Q: A methionine on one strand of the target, an ABM domain-containing protein from Thermodesulfobacteriota, lies among the side chains of a designed nanobody.

The target sequence is: MILLTIHMKVAPEKRQELTQAMVSLMISIRRRKGCLHCKFYYSAEDPNELCLFERWGSRQALTEHLRSEHFKVLLGAMSLLMEPHETRFFIEAPHFTIPGTENLCWMEMRQD

The starting nanobody is: EVQLVESGGGLVQAGGSLRLSCVASGIDLSDDFMAWYRQPPGNERDWVATIFRTLINYADSVKGRFTVSRDNAKNTLYLQMNSLEPEDTATYYCWDFFDDIWGQGTLVTVSS

A model of the two together, with the target as the first chain:
């Protein structure tokens, strides 16, 4: 079981547009084989802090998701609608057997 | 077949710089989930940096000194290492998450 969490910060004027894009994409993501959970949340403390929370049954299912056109569209929407360098991509895989992969991994979004 | 070949290691004085290369074949790096790891002598492999499309992250110990980048035309991943310290001495590996493939490594020795 693998957890994927994407923490985002959005400008207030773009929040509704991001939410609409995310709701549309989540329908497709939930239908993928191996998707156990996919939800989009707002922070109660800061409504411009957003979290996409995904659970995947296997490394292969997560790999196919990350390679998918739906995920490319997701990253594209995030790049256009969110504050640069405020996005954190987080993968937790508690049963990884590869040396040096026990650490939590997160990434910053870069604008290019 | 998928293959990763690291190069660019060597002996450098503390405070110096090196640029490591990881040349990939059998995969397209532009859409791949790649990481740099290092193994200090007599120790386990440590995570250094991860890159996936526009998402990048670094270990705290190298943040601000190391930069990961990619040249898609050459199908090559780079690690620019600046302000090197003796504790950066290690064999450096590139790793492909999707195919679970490691390179052979390239040795970096930082002298005081």
């Amino acid at each position: 079981m693998i957890l994927l969490t994407i923490h985002m910060k959005v400008a207030p004027e773009k929040r509704q547009e991001l939410t609409q894009a995310m709701v549309s994409l989540m329908i497709s993501i939930r239908r993928r084989k191996g998707c156990l959970h996919c939800k989009f949340y707002y922070s109660a403390e800061d409504p411009n802090e957003l979290c996409l929370f995904e659970r995947w049954g296997s490394r292969q299912a997560l790999t196919e998701h990350l390679r998918s056109e739906h995920f490319k569209v997701l990253l594209g929407a995030m790049s256009l609608l969110m504050e640069p360098h405020e996005t954190r991509f987080f993968i937790e895989a508690p049963h990884f057997t590869i040396p040096g992969t026990e650490n939590l991994c997160w990434m910053e979004m870069r604008q290019d | 077949e998928v293959q990763l070949v690291e190069s660019g290691g060597g002996l450098v004085q503390a405070g110096g710089s090196l640029r490591l290369s990881c040349v990939a074949s059998g995969i397209d790096l532009s859409d791949d989930f790649m990481a740099w790891y290092r193994q200090p002598p007599g120790n386990e492999r440590d995570w250094v940096a991860t890159i996936f499309r526009t998402l990048i992250n670094y270990a705290d110990s190298v943040k601000g000194r190391f930069t990961v980048s990619r040249d898609n035309a050459k199908n090559t991943l780079y690690l620019q290492m600046n302000s090197l310290e003796p504790e950066d001495t290690a064999t450096y590996y590139c790793w492909d998450f999707f195919d679970d493939i490691w390179g052979q490594g390239t040795l970096v020795t930082v002298s005081s």

How are substitutions judged?

A: Each step is compared with the reference, the best design so far. All structures and outcomes are computed, and none is confirmed by experiment. Numbering is sequential along each chain, with no antibody scheme, making that methionine M107.

Q: What does I56->A do? In the binder's CDR2, I56 touches target R110 and forms a backbone hydrogen bond with E108.

A: It ranks about level, so the reference stays. Alanine bonds to the backbone of target R110 instead, suggesting that the isoleucine side chain adds little.

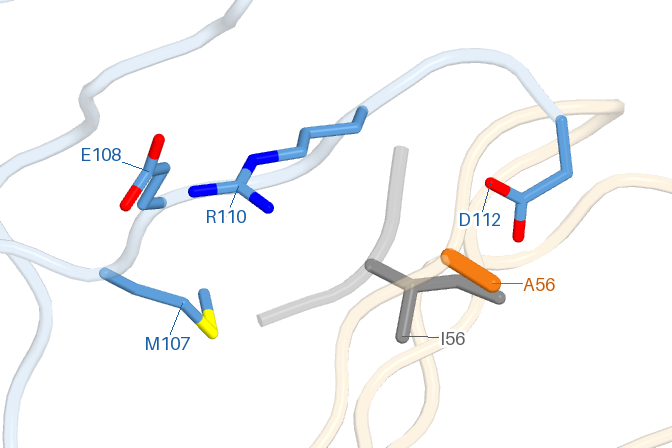
I56->A near target E108 and R110, with the old side chain gray, the new one orange and target residues blue. The close-ups each come from a single predicted structure, whose polar contacts are dashed; the discussion ignores those that don't recur across predictions.

Q: And T54->P + D100->Q? T54 shares a backbone bond with target R110, while D100 in CDR3 rests against target R59.

A: The pair is predicted to stabilize the complex and becomes the reference. Both contacts persist, though binder F97 loses its hydrogen bond to R59. Proline adds packing against target M109, and binder W95 reaches target P99. That nonpolar contact may explain the gain, but neither substitution is isolated.

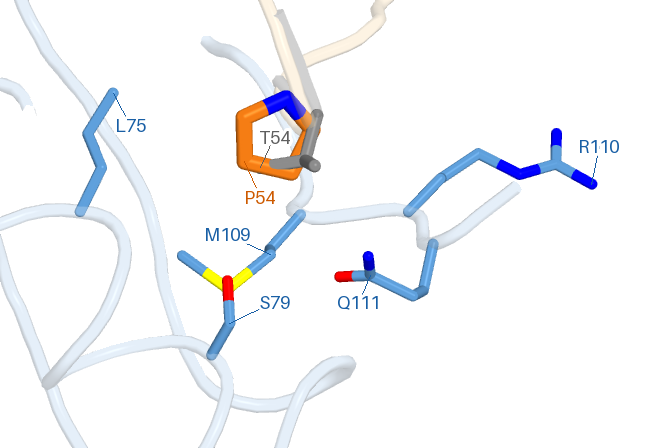
T54->P beside target M109 and R110.

Q: What about L55->W + F97->E? L55 sits among target F89, M107 and M109, and F97 meets target R59 and I98.

A: This ranks far lower, with no reliable binding arrangement. Tryptophan may be too bulky, or glutamate too polar beside I98.

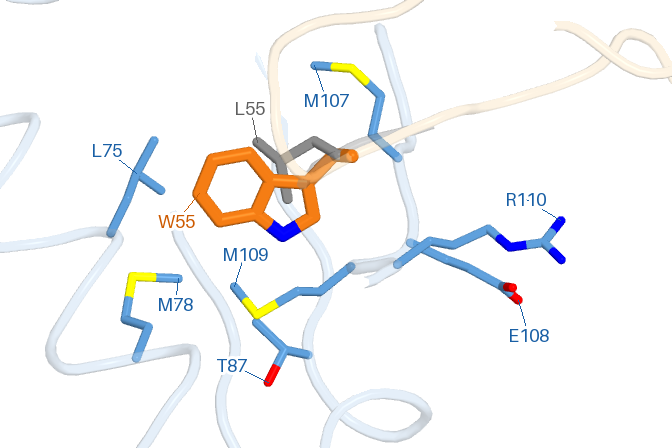
L55->W overlaid on the earlier pose, near target M107 and M109.

Q: How does P54->Y + F98->W fare? P54 contacts target M109 and R110, while F98 lies along the target's helical T63, L66 and R67.

A: It is expected to reduce affinity sharply. The binder's placement is uncertain, so crowding by the larger rings is only a guess.

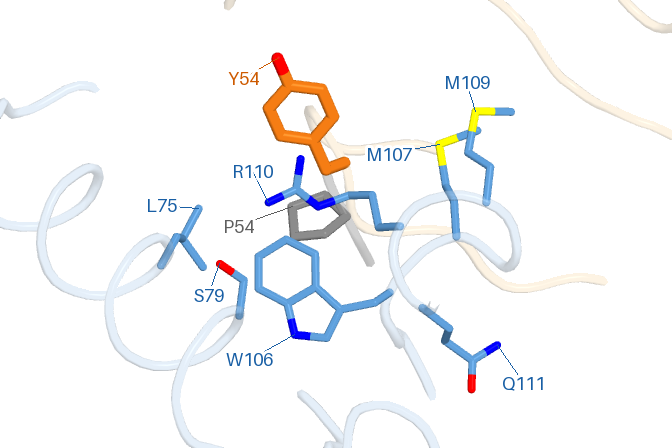
P54->Y near target M109 and R110.

Q: And P54->V + F97->L + F98->Y, at positions touching target M109, I98 and L66, respectively?

A: Together they are predicted to destabilize the complex greatly. No dependable pose emerges to show which substitution is responsible.

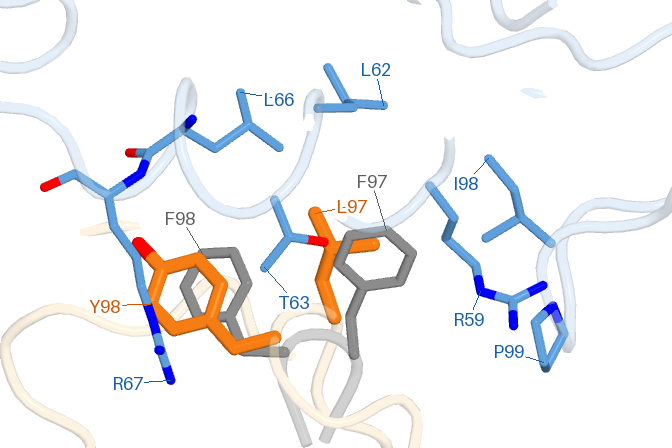
F98->Y and F97->L near target R59, L66 and I98.

Q: What happens with L55->V + I56->M + Y58->F? L55 meets target F89, I56 bonds to target E108, and Y58 has no consistent partner.

A: The variant ranks much lower and cannot be placed reliably. The shorter valine might leave the hydrophobic patch underfilled.

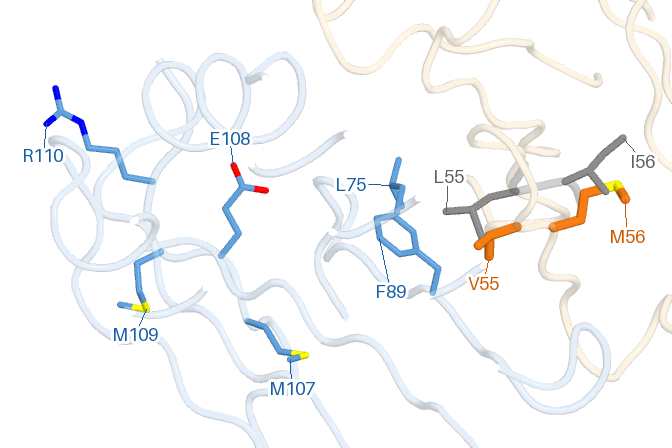
L55->V and I56->M near target F89, E108 and M109.

Q: What about T50->M, where the CDR2 threonine touches target P99 and M107?

A: This is expected to enhance affinity and is carried forward. Methionine keeps the M107 contact, and elsewhere binder D99 gains a salt bridge to target R67. A flexible, nonpolar side chain plausibly suits the target's methionine better than a short, polar one.

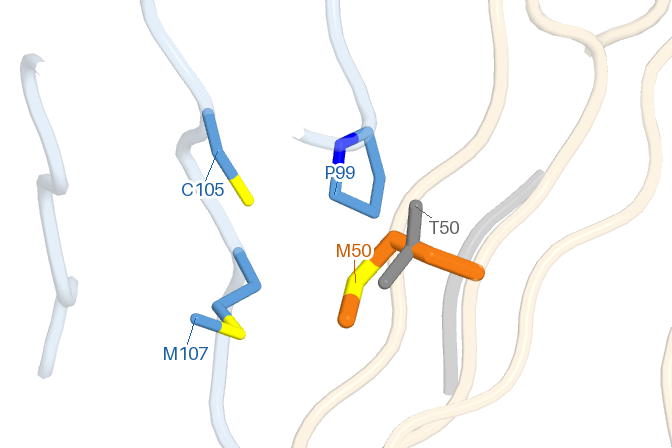
T50->M beside target P99, C105 and M107.

Q: How does D99->E affect things, given that bridge to target R67?

A: Predicted affinity is essentially unchanged, and the reference keeps D99. Glutamate only grazes R67, while binder F52 gains contact with target M107, perhaps compensating.

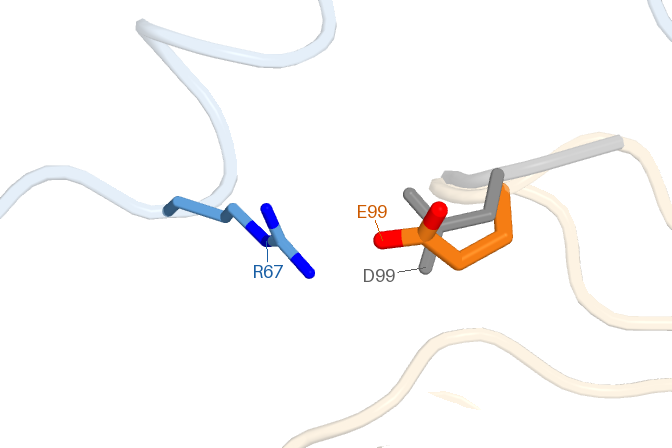
D99->E beside target R67.

Q: And R53->D + P54->W + I56->E? R53 bonds to target L66's backbone and touches L75 and the similarly charged K72. The other two pair with the target backbone at R110 and E108.

A: It ranks far below the reference, without a trustworthy pose. Losing the packing of arginine or proline may outweigh any relief of charge repulsion.

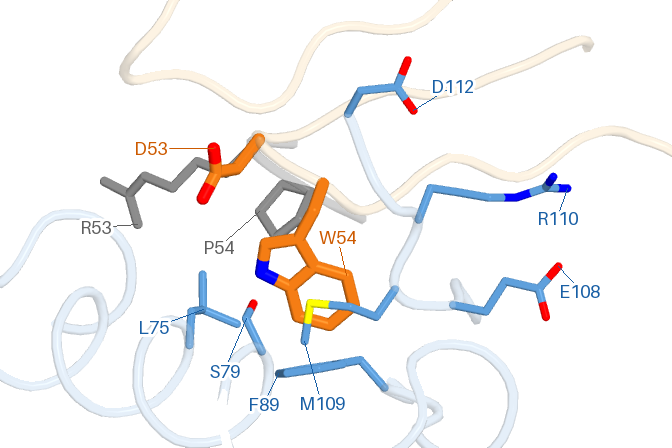
P54->W and R53->D overlaid on the earlier pose, near target L75 and M109.

Q: What does F33->M + L55->N do? F33 in CDR1 touches target L66, I91 and M107, and L55 also leans on M107.

A: A large reduction in affinity is expected, with no settled placement. Removing a ring and adding a polar amide probably suits this greasy surface poorly.

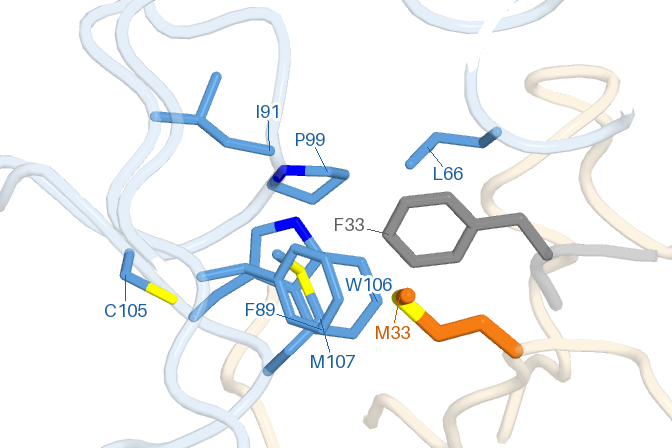
F33->M near target L66, I91 and M107.

Q: What of A35->W + P54->G? A35 has no lasting target contact, whereas P54 rests on target M109.

A: The pair ranks far lower. The binder shifts, with tryptophan just brushing target A93 and glycine skimming target R110 and D112. Binder F98 also loses a backbone hydrogen bond to target R59. Added bulk or a looser loop could be responsible.

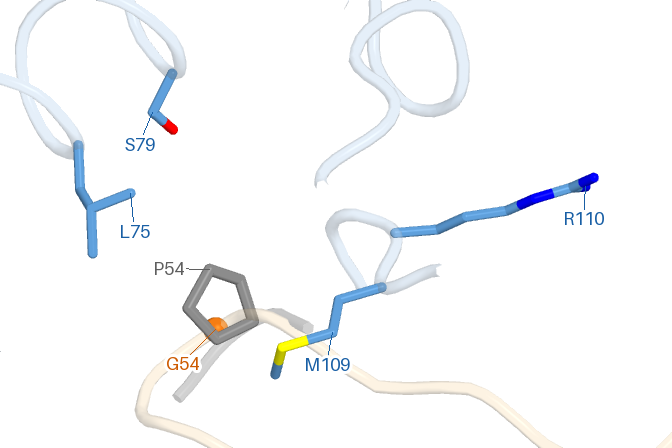
P54->G near target M109 and R110.

Q: And M50->L + P54->Q + I56->R, whose current partners include target M107, M109 and E108, respectively?

A: This is predicted to destabilize the complex. Yet leucine reaches target C105, glutamine hydrogen-bonds to target S79, and arginine forms a salt bridge with target D112. Position 54 loses its packing on M109, but the contacts do not clearly explain the decline.

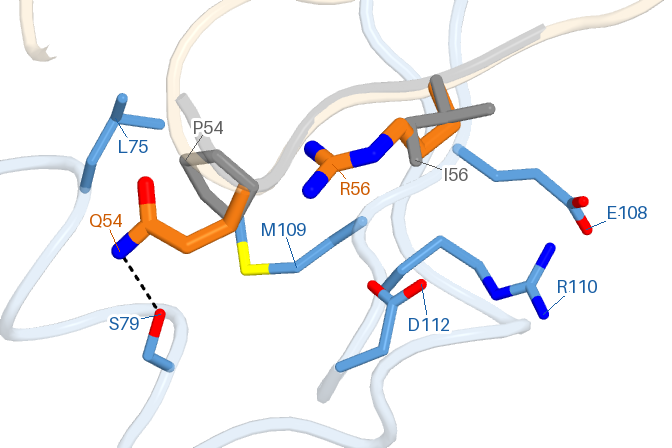
P54->Q and I56->R near target S79, R110 and D112.

Q: How about F98->N + Q100->D? Both binder residues contact target R59, and F98 also covers T63, L66 and R67.

A: It ranks much lower, leaving the pose unresolved. Since the starting design accommodates D100, losing the ring is the likelier cause, though that is not isolated.

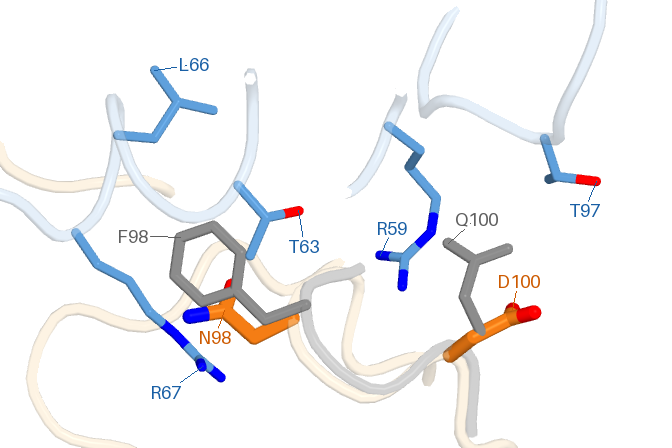
F98->N and Q100->D overlaid on the earlier pose, near target R59 and L66.

Q: What does D28->T do alone? This CDR1 aspartate makes no regular contact with the target.

A: It is predicted to destabilize the complex strongly. Threonine finds no partner either, and the bridge from binder D99 to target R67 disappears. Nothing in the local contacts explains so large an effect.

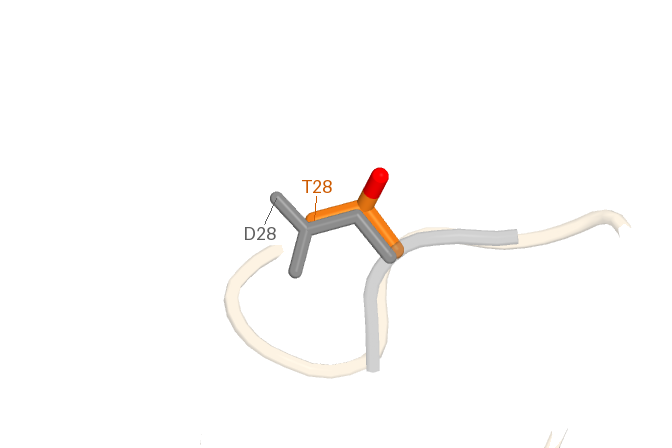
D28->T, with no target residue near enough to draw.

Q: And L55->I, where leucine nestles against target F89, M107 and M109?

A: Affinity is expected to fall steeply. Isoleucine retains only F89, and the binder shifts: its F52 gains F89, but its W95 and F97 lose target P99 and I98. Branching next to the backbone may fit poorly here, even at equal size.

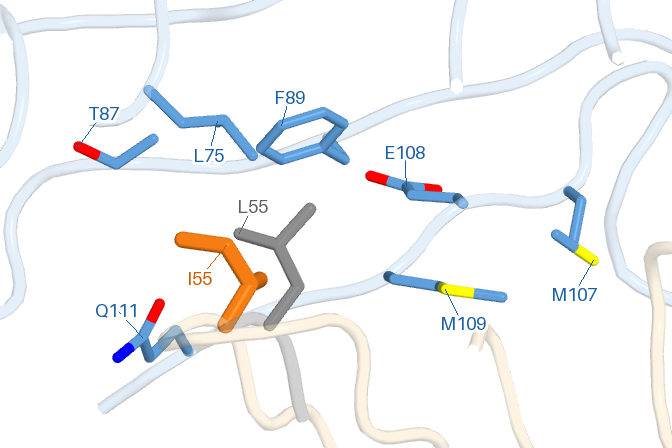
L55->I among target F89, M107 and M109.

Q: What about D28->T + L55->F + D99->E? D28 lacks a steady partner, L55 occupies that same patch, and D99 pairs with target R67.

A: The combination ranks higher and becomes the reference. Phenylalanine keeps leucine's partners and adds target L75, T87 and E108. Binder E99 holds the salt bridge, and binder F52 gains target F89 and M107. As neither other substitution helps alone, a flat ring filling the patch is the likely explanation, although the three may depend on each other.

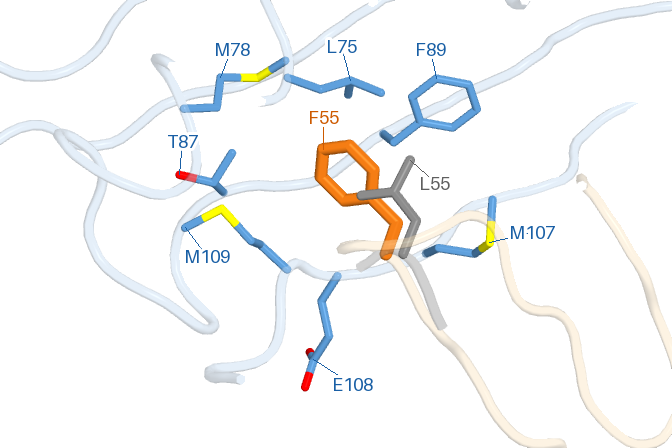
L55->F among target L75, T87, F89 and M107.

Q: How does F52->Y + I56->P + F98->M compare? F52 touches target L66, F71, F89 and M107, I56 bonds to target E108, and F98 covers the target helix around L66.

A: It is expected to reduce affinity greatly, and no credible pose remains. Proline lacks the backbone hydrogen that strand pairing may need, and tyrosine could bury a hydroxyl among nonpolar neighbors.

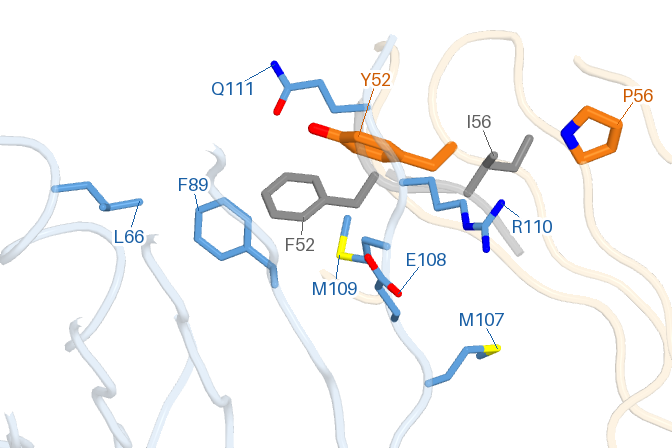
F52->Y and I56->P near target L66, F89 and E108.

Q: And F55->I + I56->Q + F98->N? These positions meet the target around F89, E108 and L66, respectively.

A: Severe destabilization is predicted, with the binding geometry uncertain. Removing both rings probably weakens packing on the strands and the helix at once.

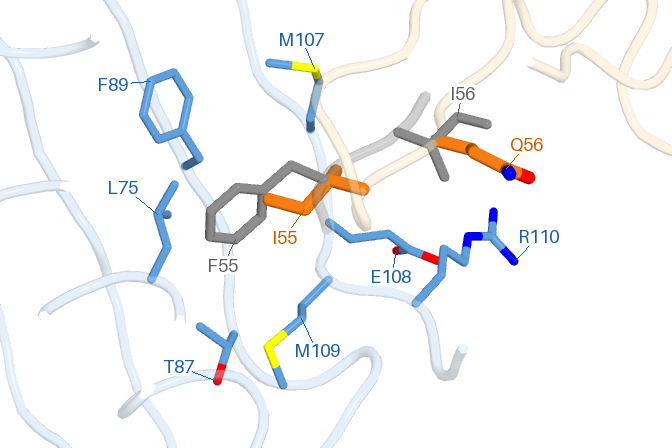
F55->I and I56->Q overlaid on the earlier pose, near target F89 and E108.

Q: What does W95->H + F98->Y do? W95 lies against target T97, I98 and P99, and F98 against target T63, L66 and R67.

A: This ranks far lower and yields no convincing placement. Histidine offers less nonpolar surface and tyrosine adds a hydroxyl, so either might disturb the packing.

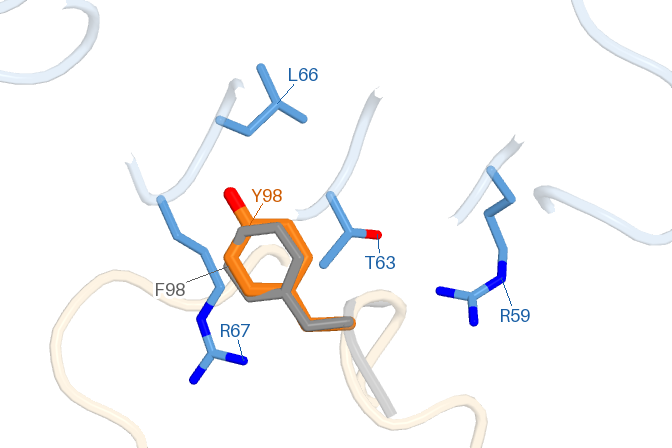
F98->Y overlaid on the earlier pose, near target T63, L66 and R67.

Q: Which design ranks highest overall?

A: The one carrying D28->T + T50->M + T54->P + L55->F + D99->E + D100->Q. It ranks far higher than the start, and its interface is predicted with moderate confidence.

Its sequence is: EVQLVESGGGLVQAGGSLRLSCVASGITLSDDFMAWYRQPPGNERDWVAMIFRPFINYADSVKGRFTVSRDNAKNTLYLQMNSLEPEDTATYYCWDFFEQIWGQGTLVTVSS

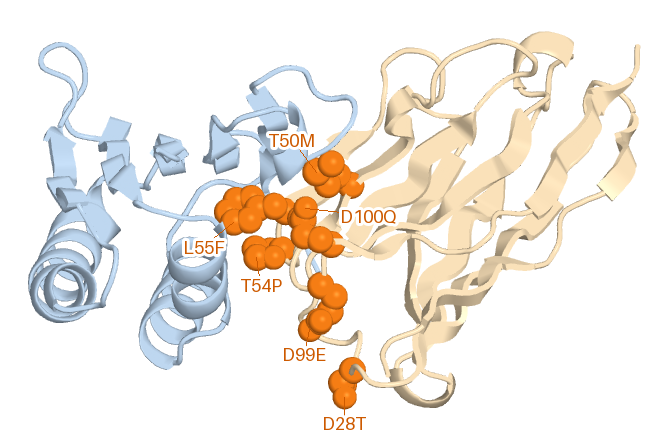
The whole final complex, with the target pale blue, the binder pale orange and side chains that differ from the start as orange spheres.

Q: What does this target want from a binder?

A: The predictions favor nonpolar cover around target F89, M107 and M109, supplied by aromatic F33, F52 and F55, flexible M50 and rigid P54. Binder positions 54 and 56 also pair with the target backbone, and the side chain at 56 seems less important, since alanine is tolerated.

In CDR3, they favor keeping aromatic W95 and F97 against target I98, and F98 against the helix bearing target L66. Either acidic residue at binder position 99 can pair with target R67, while binder Q100 rests on target R59.

They disfavor isoleucine at binder position 55, and D28->T on its own. Every variant replacing binder P54 or F98 also ranks lower, though always alongside other substitutions. On this surface, the predictions favor preserving closely fitted hydrophobic packing over trading it for new polar contacts.